The surface that this binder covers is largely greasy: one strand of the target, with the faces of neighbouring helices beside it. The target is a uracil DNA glycosylase superfamily protein from Sphingomonadales, and the sequence shown may be one domain of it. The binder is a nanobody. No laboratory measurements were used; the structures and the binding effects alike are computational predictions.

Target sequence: MAALPNLQIVVALGQVAHQSAVKVMGGRLPKATFAHGAEHRMPDGRILIDSYHPSRYNQNTGRIDDAMFEAVFARAVALRQMS

Starting nanobody sequence: EVQLQASGGGLVQAGGSLRLSCAASGSNVTIIDSAWYRQSPGKERELVAKSEGGRLTYADSVKGRFTISNDAAKNTVDLQMNSLKPEDTAVYYCNALIITRRGGFYFFQTVWGQGTQVTVSS

This is the structural model for those sequences.
């Protein structure tokens, strides 16, 4: 029970950010596969959540909208509050 | 690195008022949730007030007298304390869930402020 109250939740925007975070947090690729909304519990104790980049292009092509992006943020807030 | 700075404490007579403020430092920082706690000598730290997504919760001992609020423009969380009593004497601590944006990442973490002393004389 050495669990600390300072658990961090990190949201990575896009596959490049995801790949960098997985390496820094001690995870392994391709095992931690990028997918919008996917949650990954990393070996360093942090939780990584994936999101498409909320760029105007992505929203215009239907890859992500404000509601989908906001849902990822809402999930991150909920996870942090449970700590 | 984000810091929370609590201020506004001091000495006040019973029946008086004080306003505590807790300011978040740093760039690209947003306060999501916040709370005020207090601790008297020889007692455990107790929740006074909290705001979670705009939902407000108050300890029974302060209901109707204290109001938590936030100012998004200043990145502060305030505690308005009215009708103060000697038993409100304590060190008050603020706490917030903050989001920091950096590059392609958003970081969600909880940060504590330093205490500010409130002393209510009878």
């Amino acid at each position: 029970m050495a669990a600390l109250p300072n658990l961090q939740i990190v949201v990575a925007l896009g596959q490049v950010a995801h790949q960098s975070a997985v390496k820094v947090m001690g995870g392994r690729l391709p095992k931690a596969t990028f997918a919008h909304g996917a949650e990954h519990r990393m070996p360093d104790g942090r939780i990584l959540i994936d999101s498409y980049h909320p760029s105007r292009y992505n929203q215009n092509t239907g890859r992500i909208d404000d509601a989908m992006f906001e849902a990822v943020f809402a999930r991150a807030v909920a996870l942090r509050q449970m700590s | 690195e984000v810091q929370l700075q609590a201020s506004g404490g001091g000495l006040v007579q019973a029946g008086g008022s004080l306003r505590l403020s807790c300011a978040a430092s740093g760039s690209n920082v947003t306060i999501i949730d916040s709370a005020w706690y207090r601790q008297s000598p020889g007692k455990e730290r107790e929740l006074v007030a909290k705001s979670e997504g705009g939902r407000l919760t108050y300890a029974d001992s302060v209901k109707g007298r204290f109001t938590i609020s936030n100012d998004a423009a200043k990145n502060t969380v305030d505690l308005q304390m009215n009708s103060l009593k000697p038993e409100d004497t304590a060190v008050y601590y603020c706490n917030a869930l903050i989001i920091t944006r950096r590059g392609g990442f958003y970081f969600f973490q909880t940060v504590w402020g330093q205490g500010t002393q409130v002393t209510v004389s009878s």

In the starting model, the nanobody's third loop, CDR3, did most of the work. Its residues G104, Y106 and F108 made backbone hydrogen bonds with target L13, V11 and I9, as one strand laid beside another would. Side chains of F105, Y106, F107 and F108 covered target V10, V11, A17, A21, F69 and F73, among others. At the edge of this patch, binder L97 lay against target V77 and R80, T110 hydrogen-bonded to R80, and D33 of CDR1 hydrogen-bonded to Q81. Each step below tested one swap on the best design so far.

## Step 1: G53->D

G53 sits in CDR2 and had no steady contact with the target. The swap gave it a negatively charged side chain. According to the prediction, the G53->D variant binds the target no differently from the best design so far, which stayed as it was. D53 found no steady contact either. A charge that meets nothing on the target probably has little to offer here.

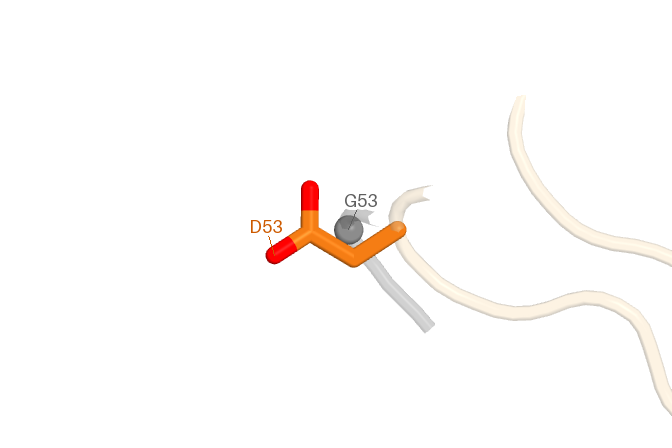
Close-up of G53->D, with the old side chain in gray and the new one in orange; no target residue is close enough to be drawn. In every panel, a dashed line is a polar contact in that particular model; the discussion ignores those that don't recur across predictions.

## Step 2: G104->L

G104, in CDR3, had no side chain to offer and met the target only through its backbone hydrogen bond with L13. The swap added a branched, greasy side chain. Consider G104->L, which is predicted to improve binding; it was carried forward as the best design so far. L104 kept the backbone bond and also lay against target L13 and A17. The likely gain is greasy contact where there had been none.

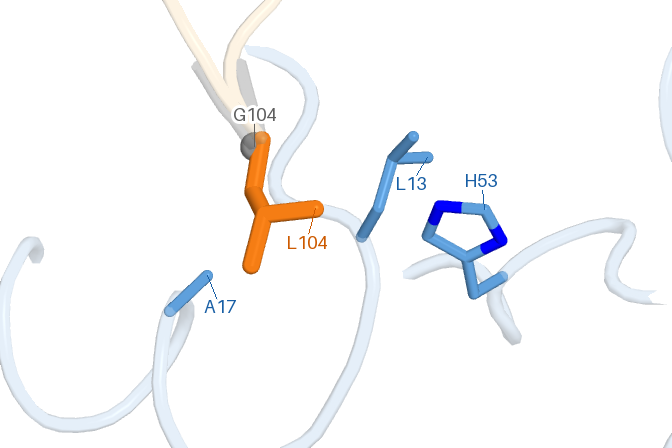
Close-up of G104->L, with target residues L13, A17 and H53.

## Step 3: Y106->V

Y106, in CDR3, combined a backbone hydrogen bond to target V11 with ring contacts on L13 and F73. Valine is greasy too, but much smaller and without a ring. Note re Y106->V: it is predicted to weaken affinity for the target, and it was dropped. The backbone bond survived, but V106 no longer reached L13 or F73. Elsewhere, L104 gained H53, while F108 lost I9 and T110 lost its hydrogen bond to R80. Valine is probably too small to fill the space the ring had covered.

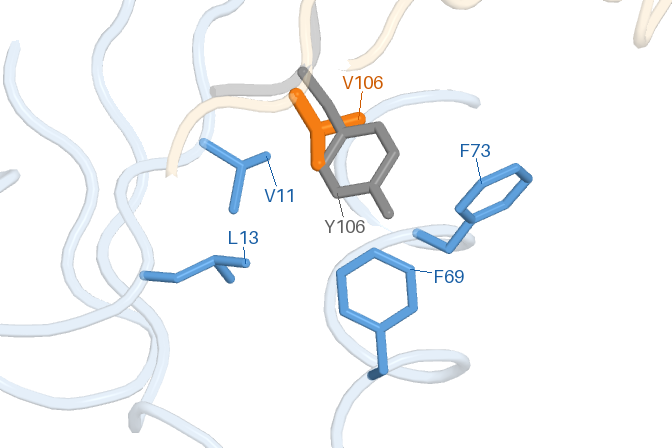
Close-up of Y106->V, with target residues V11, L13, F69 and F73.

## Step 4: T110->F

T110, near the end of CDR3, held a hydrogen bond to target R80. The swap traded this small polar residue for a large aromatic one. According to the prediction, the T110->F variant binds the target worse than the best design so far, so it was not kept. F110 did rest against V77 and R80, but its neighbours paid: D33 lost its hydrogen bond to Q81, L97 its contact with R80, and F108 its contact with V77. The bulky ring probably crowded residues already using that corner.

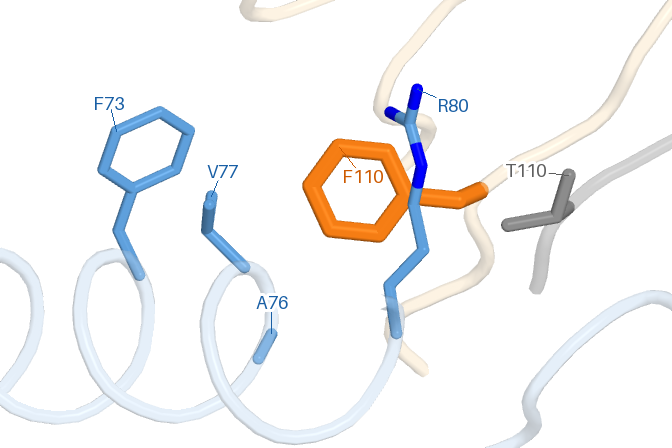
Close-up of T110->F, with target residues F73, A76, V77 and R80.

## Step 5: L97->Y

L97, at the start of CDR3, lay against target V77 and R80. Tyrosine offers a broader side chain with a hydroxyl at its tip. Consider L97->Y, which is predicted to improve binding; it joined L104 in the best design so far. Y97 kept both old contacts and added a hydrogen bond from its side chain to the backbone of A76, although F108 lost its contact with V77. A residue that is both aromatic and polar probably suits this mixed spot, where a greasy side chain lies next to a charged one.

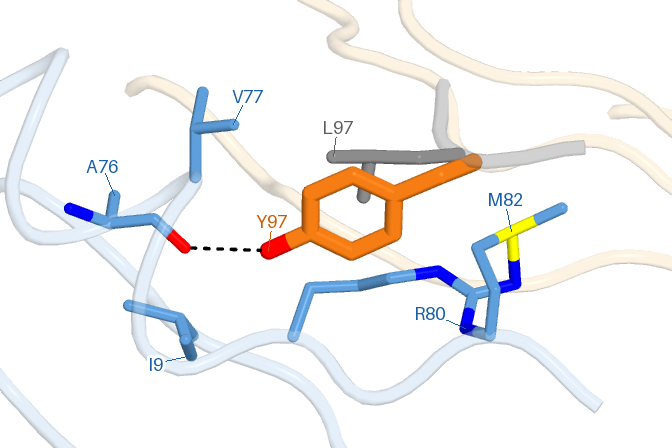
Close-up of L97->Y, with target residues I9, A76, V77, R80 and M82.

## Step 6: F105->M

F105, in CDR3, nestled among target V10, A12, A17 and A21. Methionine is also greasy, but slimmer and more flexible. Note re F105->M: it is predicted to leave affinity for the target as is, and the best design so far did not change. M105 held on to V10 and A21 but lost A12 and A17, and L104 lost A17 as well. This small-residue pocket probably accepts either greasy side chain, even with fewer contacts.

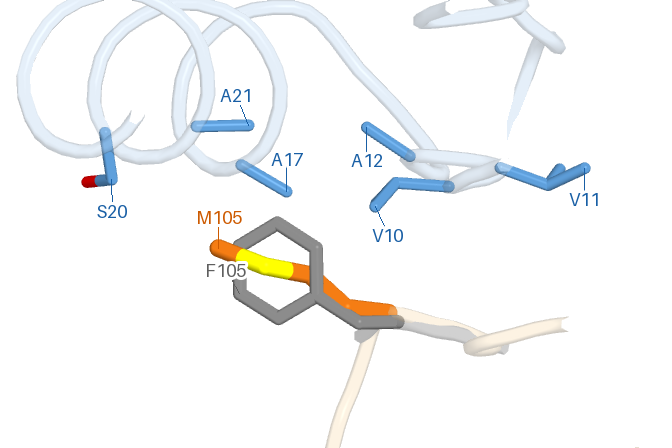
Close-up of F105->M, with target residues V10, V11, A12, A17, S20 and A21.

## Step 7: T110->D

By now T110 made only marginal contact with target N6 and R80. Aspartate brought a negative charge close to the positive R80. According to the prediction, the T110->D variant binds the target no differently from the best design so far, and it was not adopted. Yet the new contacts looked rich: a salt bridge with R80, hydrogen bonds to the backbone of N6 and L7, and contact with P5. Framework residues Y37 and R45 also reached L4, and Y37 reached P5, while F108 lost I9. The contacts do not explain why so much gain brought no predicted benefit.

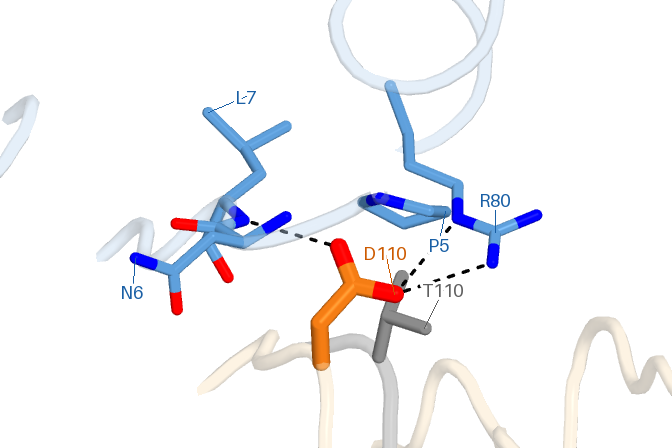
Close-up of T110->D, with target residues P5, N6, L7 and R80.

## Step 8: T110->P

The same T110, with its slight touch on target N6 and R80, was next exchanged for proline, which has no charge and a stiffer backbone. Consider T110->P, which is predicted to improve binding; it was carried forward alongside L104 and Y97. P110 lay against N6, and the whole nanobody settled differently on the target. D33 and A35 of CDR1 now met L4, and framework L47 met M1, while I32 lost V77 and Y97 lost its hydrogen bond to A76. Proline's stiffness may favor this new placement, but that is only an inference.

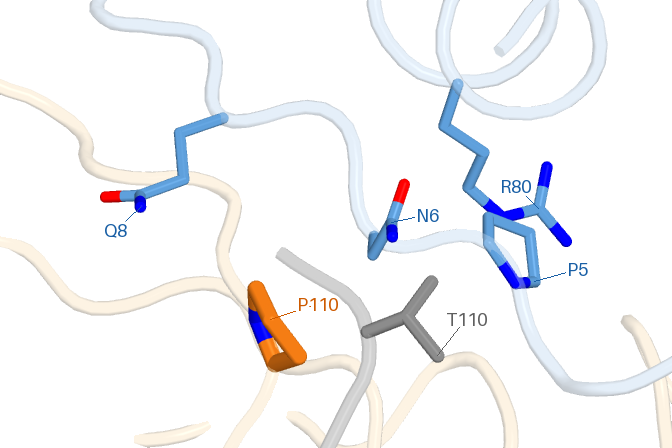
Close-up of T110->P, with target residues P5, N6, Q8 and R80.

## Step 9: F108->N

F108, in CDR3, made a backbone hydrogen bond with target I9 and set its ring against I9, F73 and A76. Asparagine is smaller and polar. Note re F108->N: it is predicted to weaken affinity for the target by a large margin, and it was rejected. The model no longer placed the nanobody reliably on the target, so no new contacts can be described. A polar side chain probably cannot replace a ring on such a greasy surface.

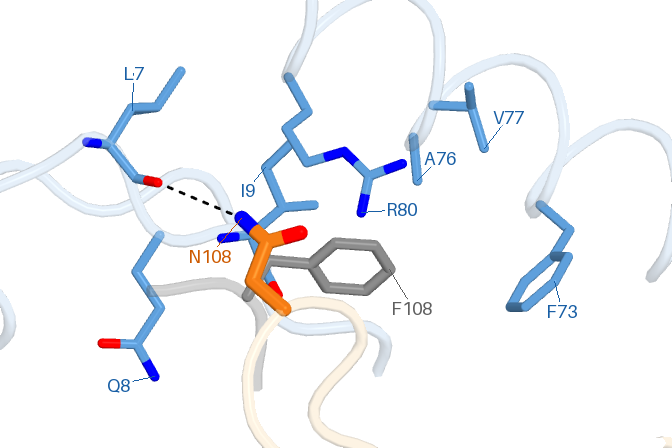
Close-up of F108->N, with target residues L7, Q8, I9, F73, A76, V77 and R80.

## Step 10: F108->I

F108 was tested again, this time against isoleucine, which is greasy but has no ring. According to the prediction, the F108->I variant binds the target far worse than the best design so far, which was retained. I108 kept the backbone bond with I9 and the contacts with I9 and A76, but lost F73. Around it, I32 gained V77 and E52 gained a salt bridge with R80, while D33 and A35 lost L4 and L47 lost M1. Being greasy was evidently not enough; the size and flatness of the ring probably matter as well.

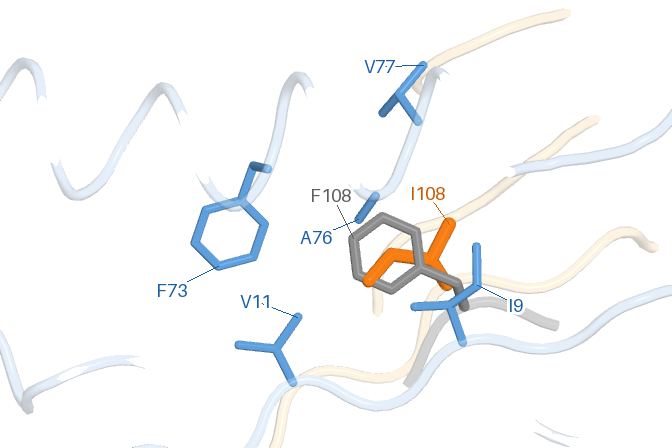
Close-up of F108->I, with target residues I9, V11, F73, A76 and V77.

## Step 11: Y106->F

Y106 still bonded through its backbone to target V11 and covered L13, F69 and F73 with its ring. Phenylalanine keeps the ring and removes only the hydroxyl. Consider Y106->F, which is predicted to leave binding alone; the best design so far stood. F106 kept the backbone bond and the contacts with L13 and F73, losing only F69. Set beside the valine result, this suggests that the ring does the work here and the hydroxyl adds little.

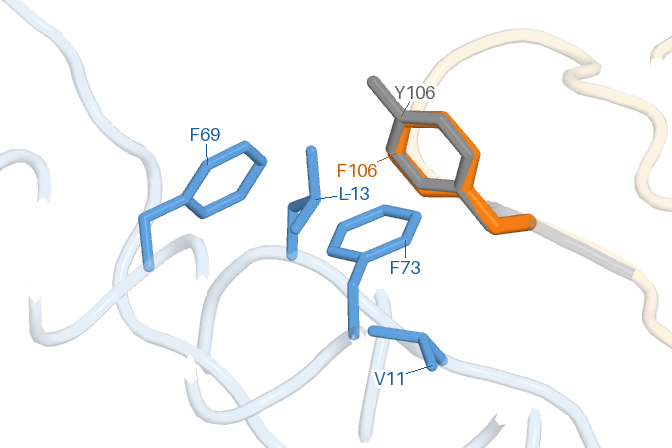
Close-up of Y106->F, with target residues V11, L13, F69 and F73.

## Step 12: Y58->M

Y58, at the end of CDR2, only grazed target M1. The swap put a flexible, greasy side chain in place of the ring. Note re Y58->M: it is predicted to leave affinity for the target as is, so nothing was carried forward. M58 grazed M1 just as lightly. A position this far out on the rim probably has little influence.

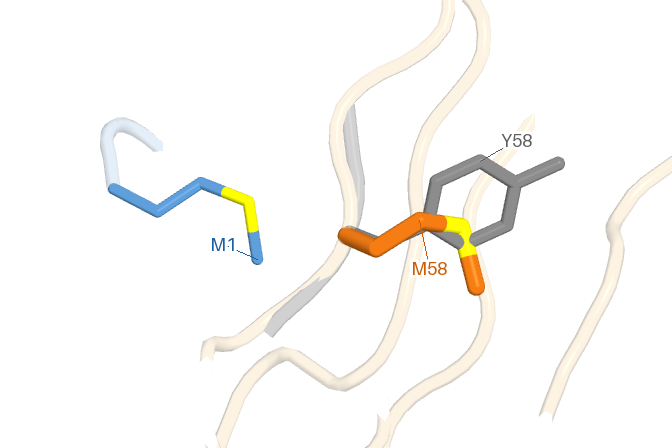
Close-up of Y58->M, with target residue M1.

## Step 13: T57->V

T57, also in CDR2, rested against target M1. Valine has nearly the same shape but lacks the hydroxyl. According to the prediction, the T57->V variant binds the target no differently from the best design so far, which was left unchanged. V57 kept M1. Nearby, E52 gained contact with P5 and a hydrogen bond to Q81, while K50 lost M1. Similar size probably explains the similar fit.

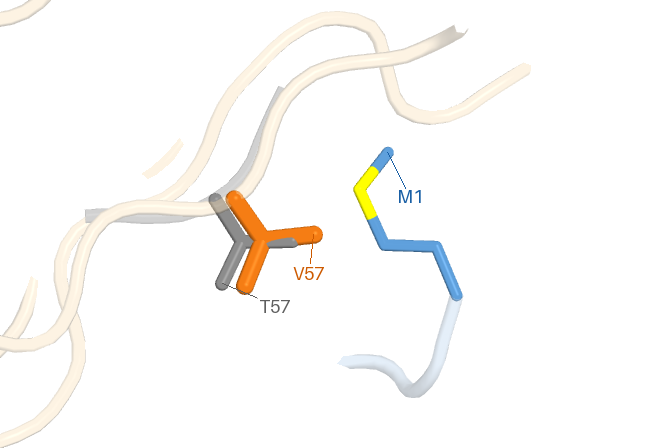
Close-up of T57->V, with target residue M1.

## Step 14: F107->W

F107, in CDR3, lay against target V10. Tryptophan is a larger aromatic. Consider F107->W, which is predicted to leave binding alone; it was not taken up. W107 still met V10 and nothing further, while Y97 lost its contact with N6. The extra ring area probably found no additional target surface to cover.

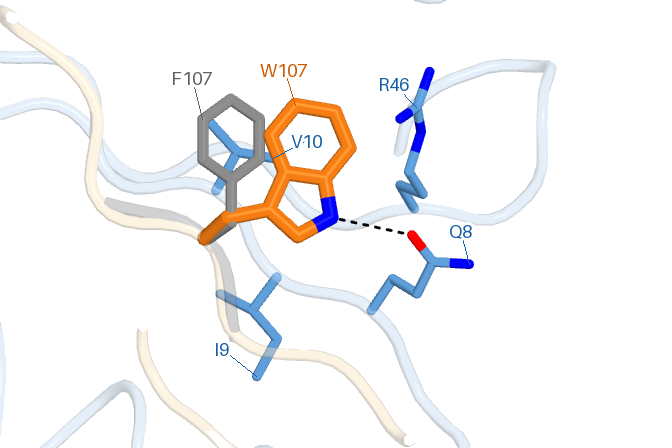
Close-up of F107->W, with target residues Q8, I9, V10 and R46.

## Step 15: A35->K

A35, in CDR1, is small and sat against target L4. Lysine is long and positively charged. Note re A35->K: it is predicted to weaken affinity for the target severely, and it was discarded. K35 had no steady contact, and the nanobody moved on the target. D33 lost L4, and both L47 and K50 lost M1. A long charged side chain was probably a poor match for a tight, greasy spot.

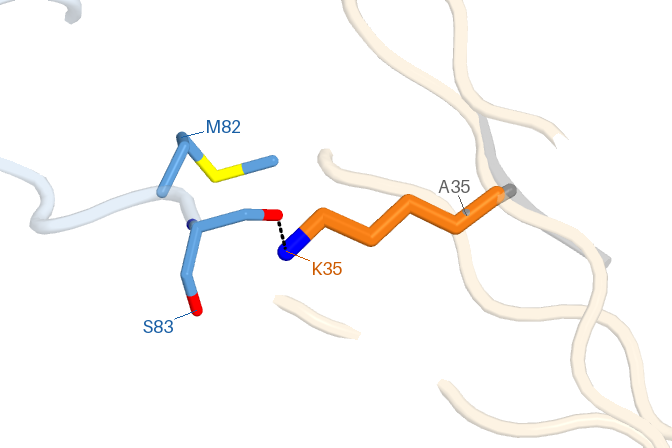
Close-up of A35->K, with the old binder laid onto the new pose and target residues M82 and S83.

## Step 16: T57->S

T57, resting on target M1, was tested once more, against the slightly smaller serine. According to the prediction, the T57->S variant binds the target no differently from the best design so far, which remained in place. S57 kept M1, and E52 again gained P5 and a hydrogen bond to Q81. With valine and serine both neutral, this position probably tolerates small side chains, with or without a hydroxyl.

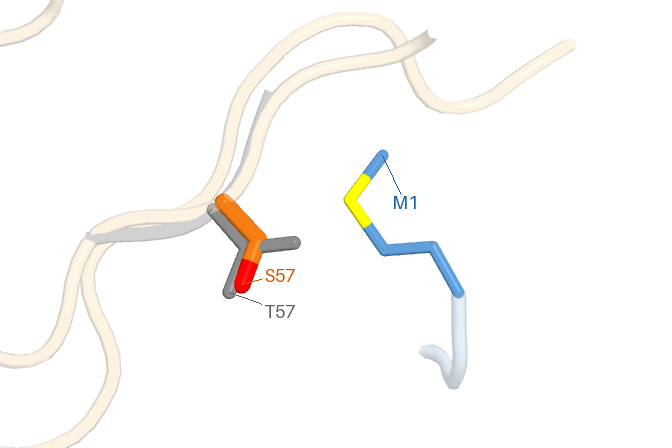
Close-up of T57->S, with target residue M1.

## Step 17: Y58->R

Y58, still only grazing target M1, was exchanged for a long, positively charged arginine. Consider Y58->R, which is predicted to leave binding alone; the best design so far was kept. R58 touched M1 as faintly as tyrosine and methionine had. Three very different side chains behaved alike, probably because none of them engages the target much.

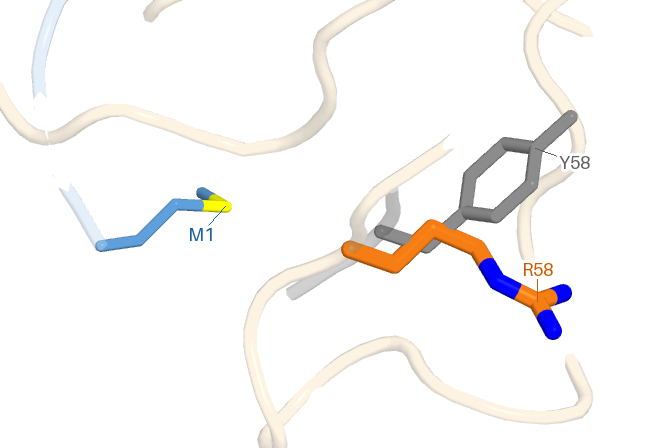
Close-up of Y58->R, with target residue M1.

## Step 18: L104->I

L104, brought in at the second step, paired its backbone with target L13 and covered L13 and A17. Isoleucine is equally greasy but branches closer to the backbone. Note re L104->I: it is predicted to leave affinity for the target as is, and leucine stayed. I104 kept the backbone bond and A17 but lost its side-chain contact with L13, and F105 lost V10. The spot probably accepts either greasy shape.

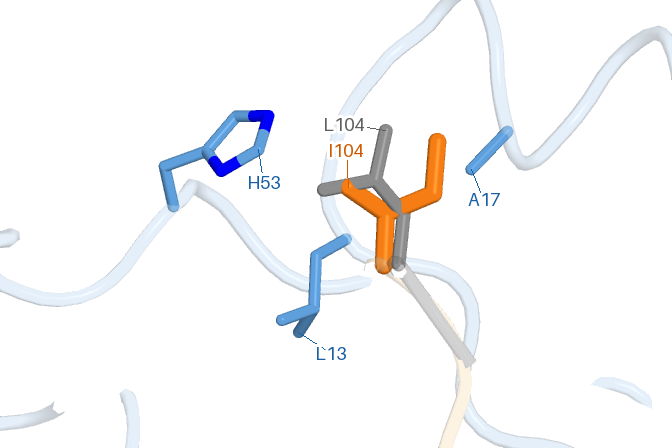
Close-up of L104->I, with target residues L13, A17 and H53.

## Step 19: Y97->L

Since the shift that came with P110, Y97 had touched target P5, N6, L7 and R80, with a side-chain hydrogen bond to the backbone of L7. The swap restored the original leucine. According to the prediction, the Y97->L variant binds the target far worse than the best design so far, and it was turned down. L97 kept only R80. The nanobody moved again: I32 gained V77 and R45 gained M1, but D33 and A35 lost L4 and L47 lost M1. Leucine probably lacks the reach and polarity to replace tyrosine here.

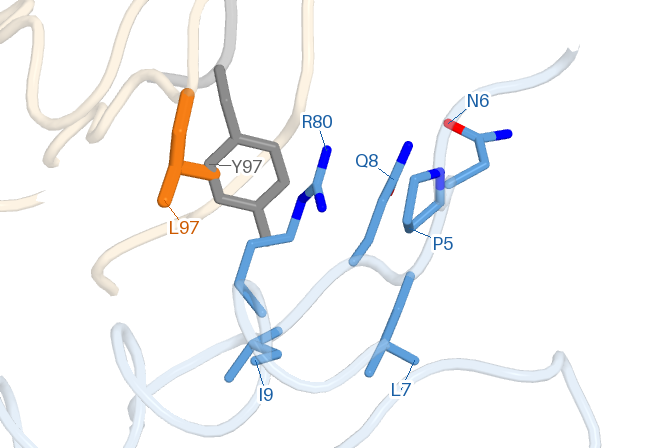
Close-up of Y97->L, with target residues P5, N6, L7, Q8, I9 and R80.

The overall best design carries G104->L, L97->Y and T110->P, and is predicted to bind far better than the starting nanobody.

Final nanobody sequence: EVQLQASGGGLVQAGGSLRLSCAASGSNVTIIDSAWYRQSPGKERELVAKSEGGRLTYADSVKGRFTISNDAAKNTVDLQMNSLKPEDTAVYYCNAYIITRRGLFYFFQPVWGQGTQVTVSS

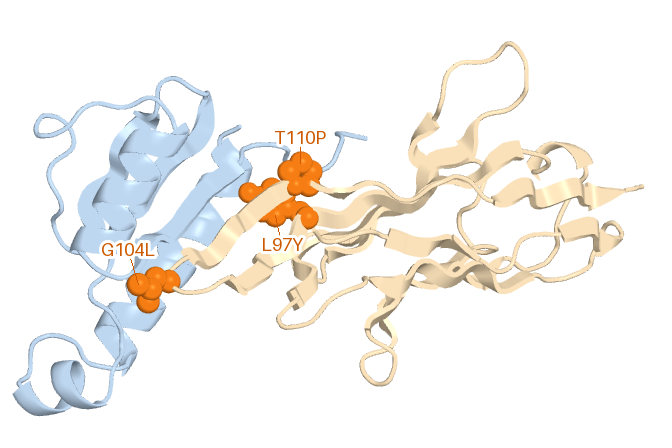
The whole final complex, with the target in pale blue, the binder in pale orange and the side chains that differ from the start as orange spheres.

## What this target asks of a binder

The predictions favor a CDR3 that pairs its backbone with target I9, V11 and L13 while covering the greasy surface around them. Position 108 appears the most demanding: it wants phenylalanine against I9, F73 and A76, and both a polar and a ringless greasy replacement were predicted to be far worse. Position 106 wants an aromatic ring, with or without a hydroxyl. Position 104 wants a greasy side chain, and leucine and isoleucine look equivalent. Position 105 accepts phenylalanine or methionine, and 107 accepts phenylalanine or tryptophan.

Position 97 favors tyrosine, which can combine ring contact with a hydrogen bond to the target's backbone. Its loss was costlier after P110 arrived, when it reached P5, N6 and L7. Position 110 favors proline; aspartate was neutral despite its salt bridge with R80, and phenylalanine was harmful in an earlier background. Position 35 should stay small, since lysine there was predicted to be very damaging.

At the rim, positions 53, 57 and 58 gave no predicted gain from the swaps tried, so they offer little leverage. The things to avoid are polar or undersized residues at the aromatic positions, bulk at 110 and a long charged side chain at 35. A longer list of contacts is not by itself a reason to expect tighter binding.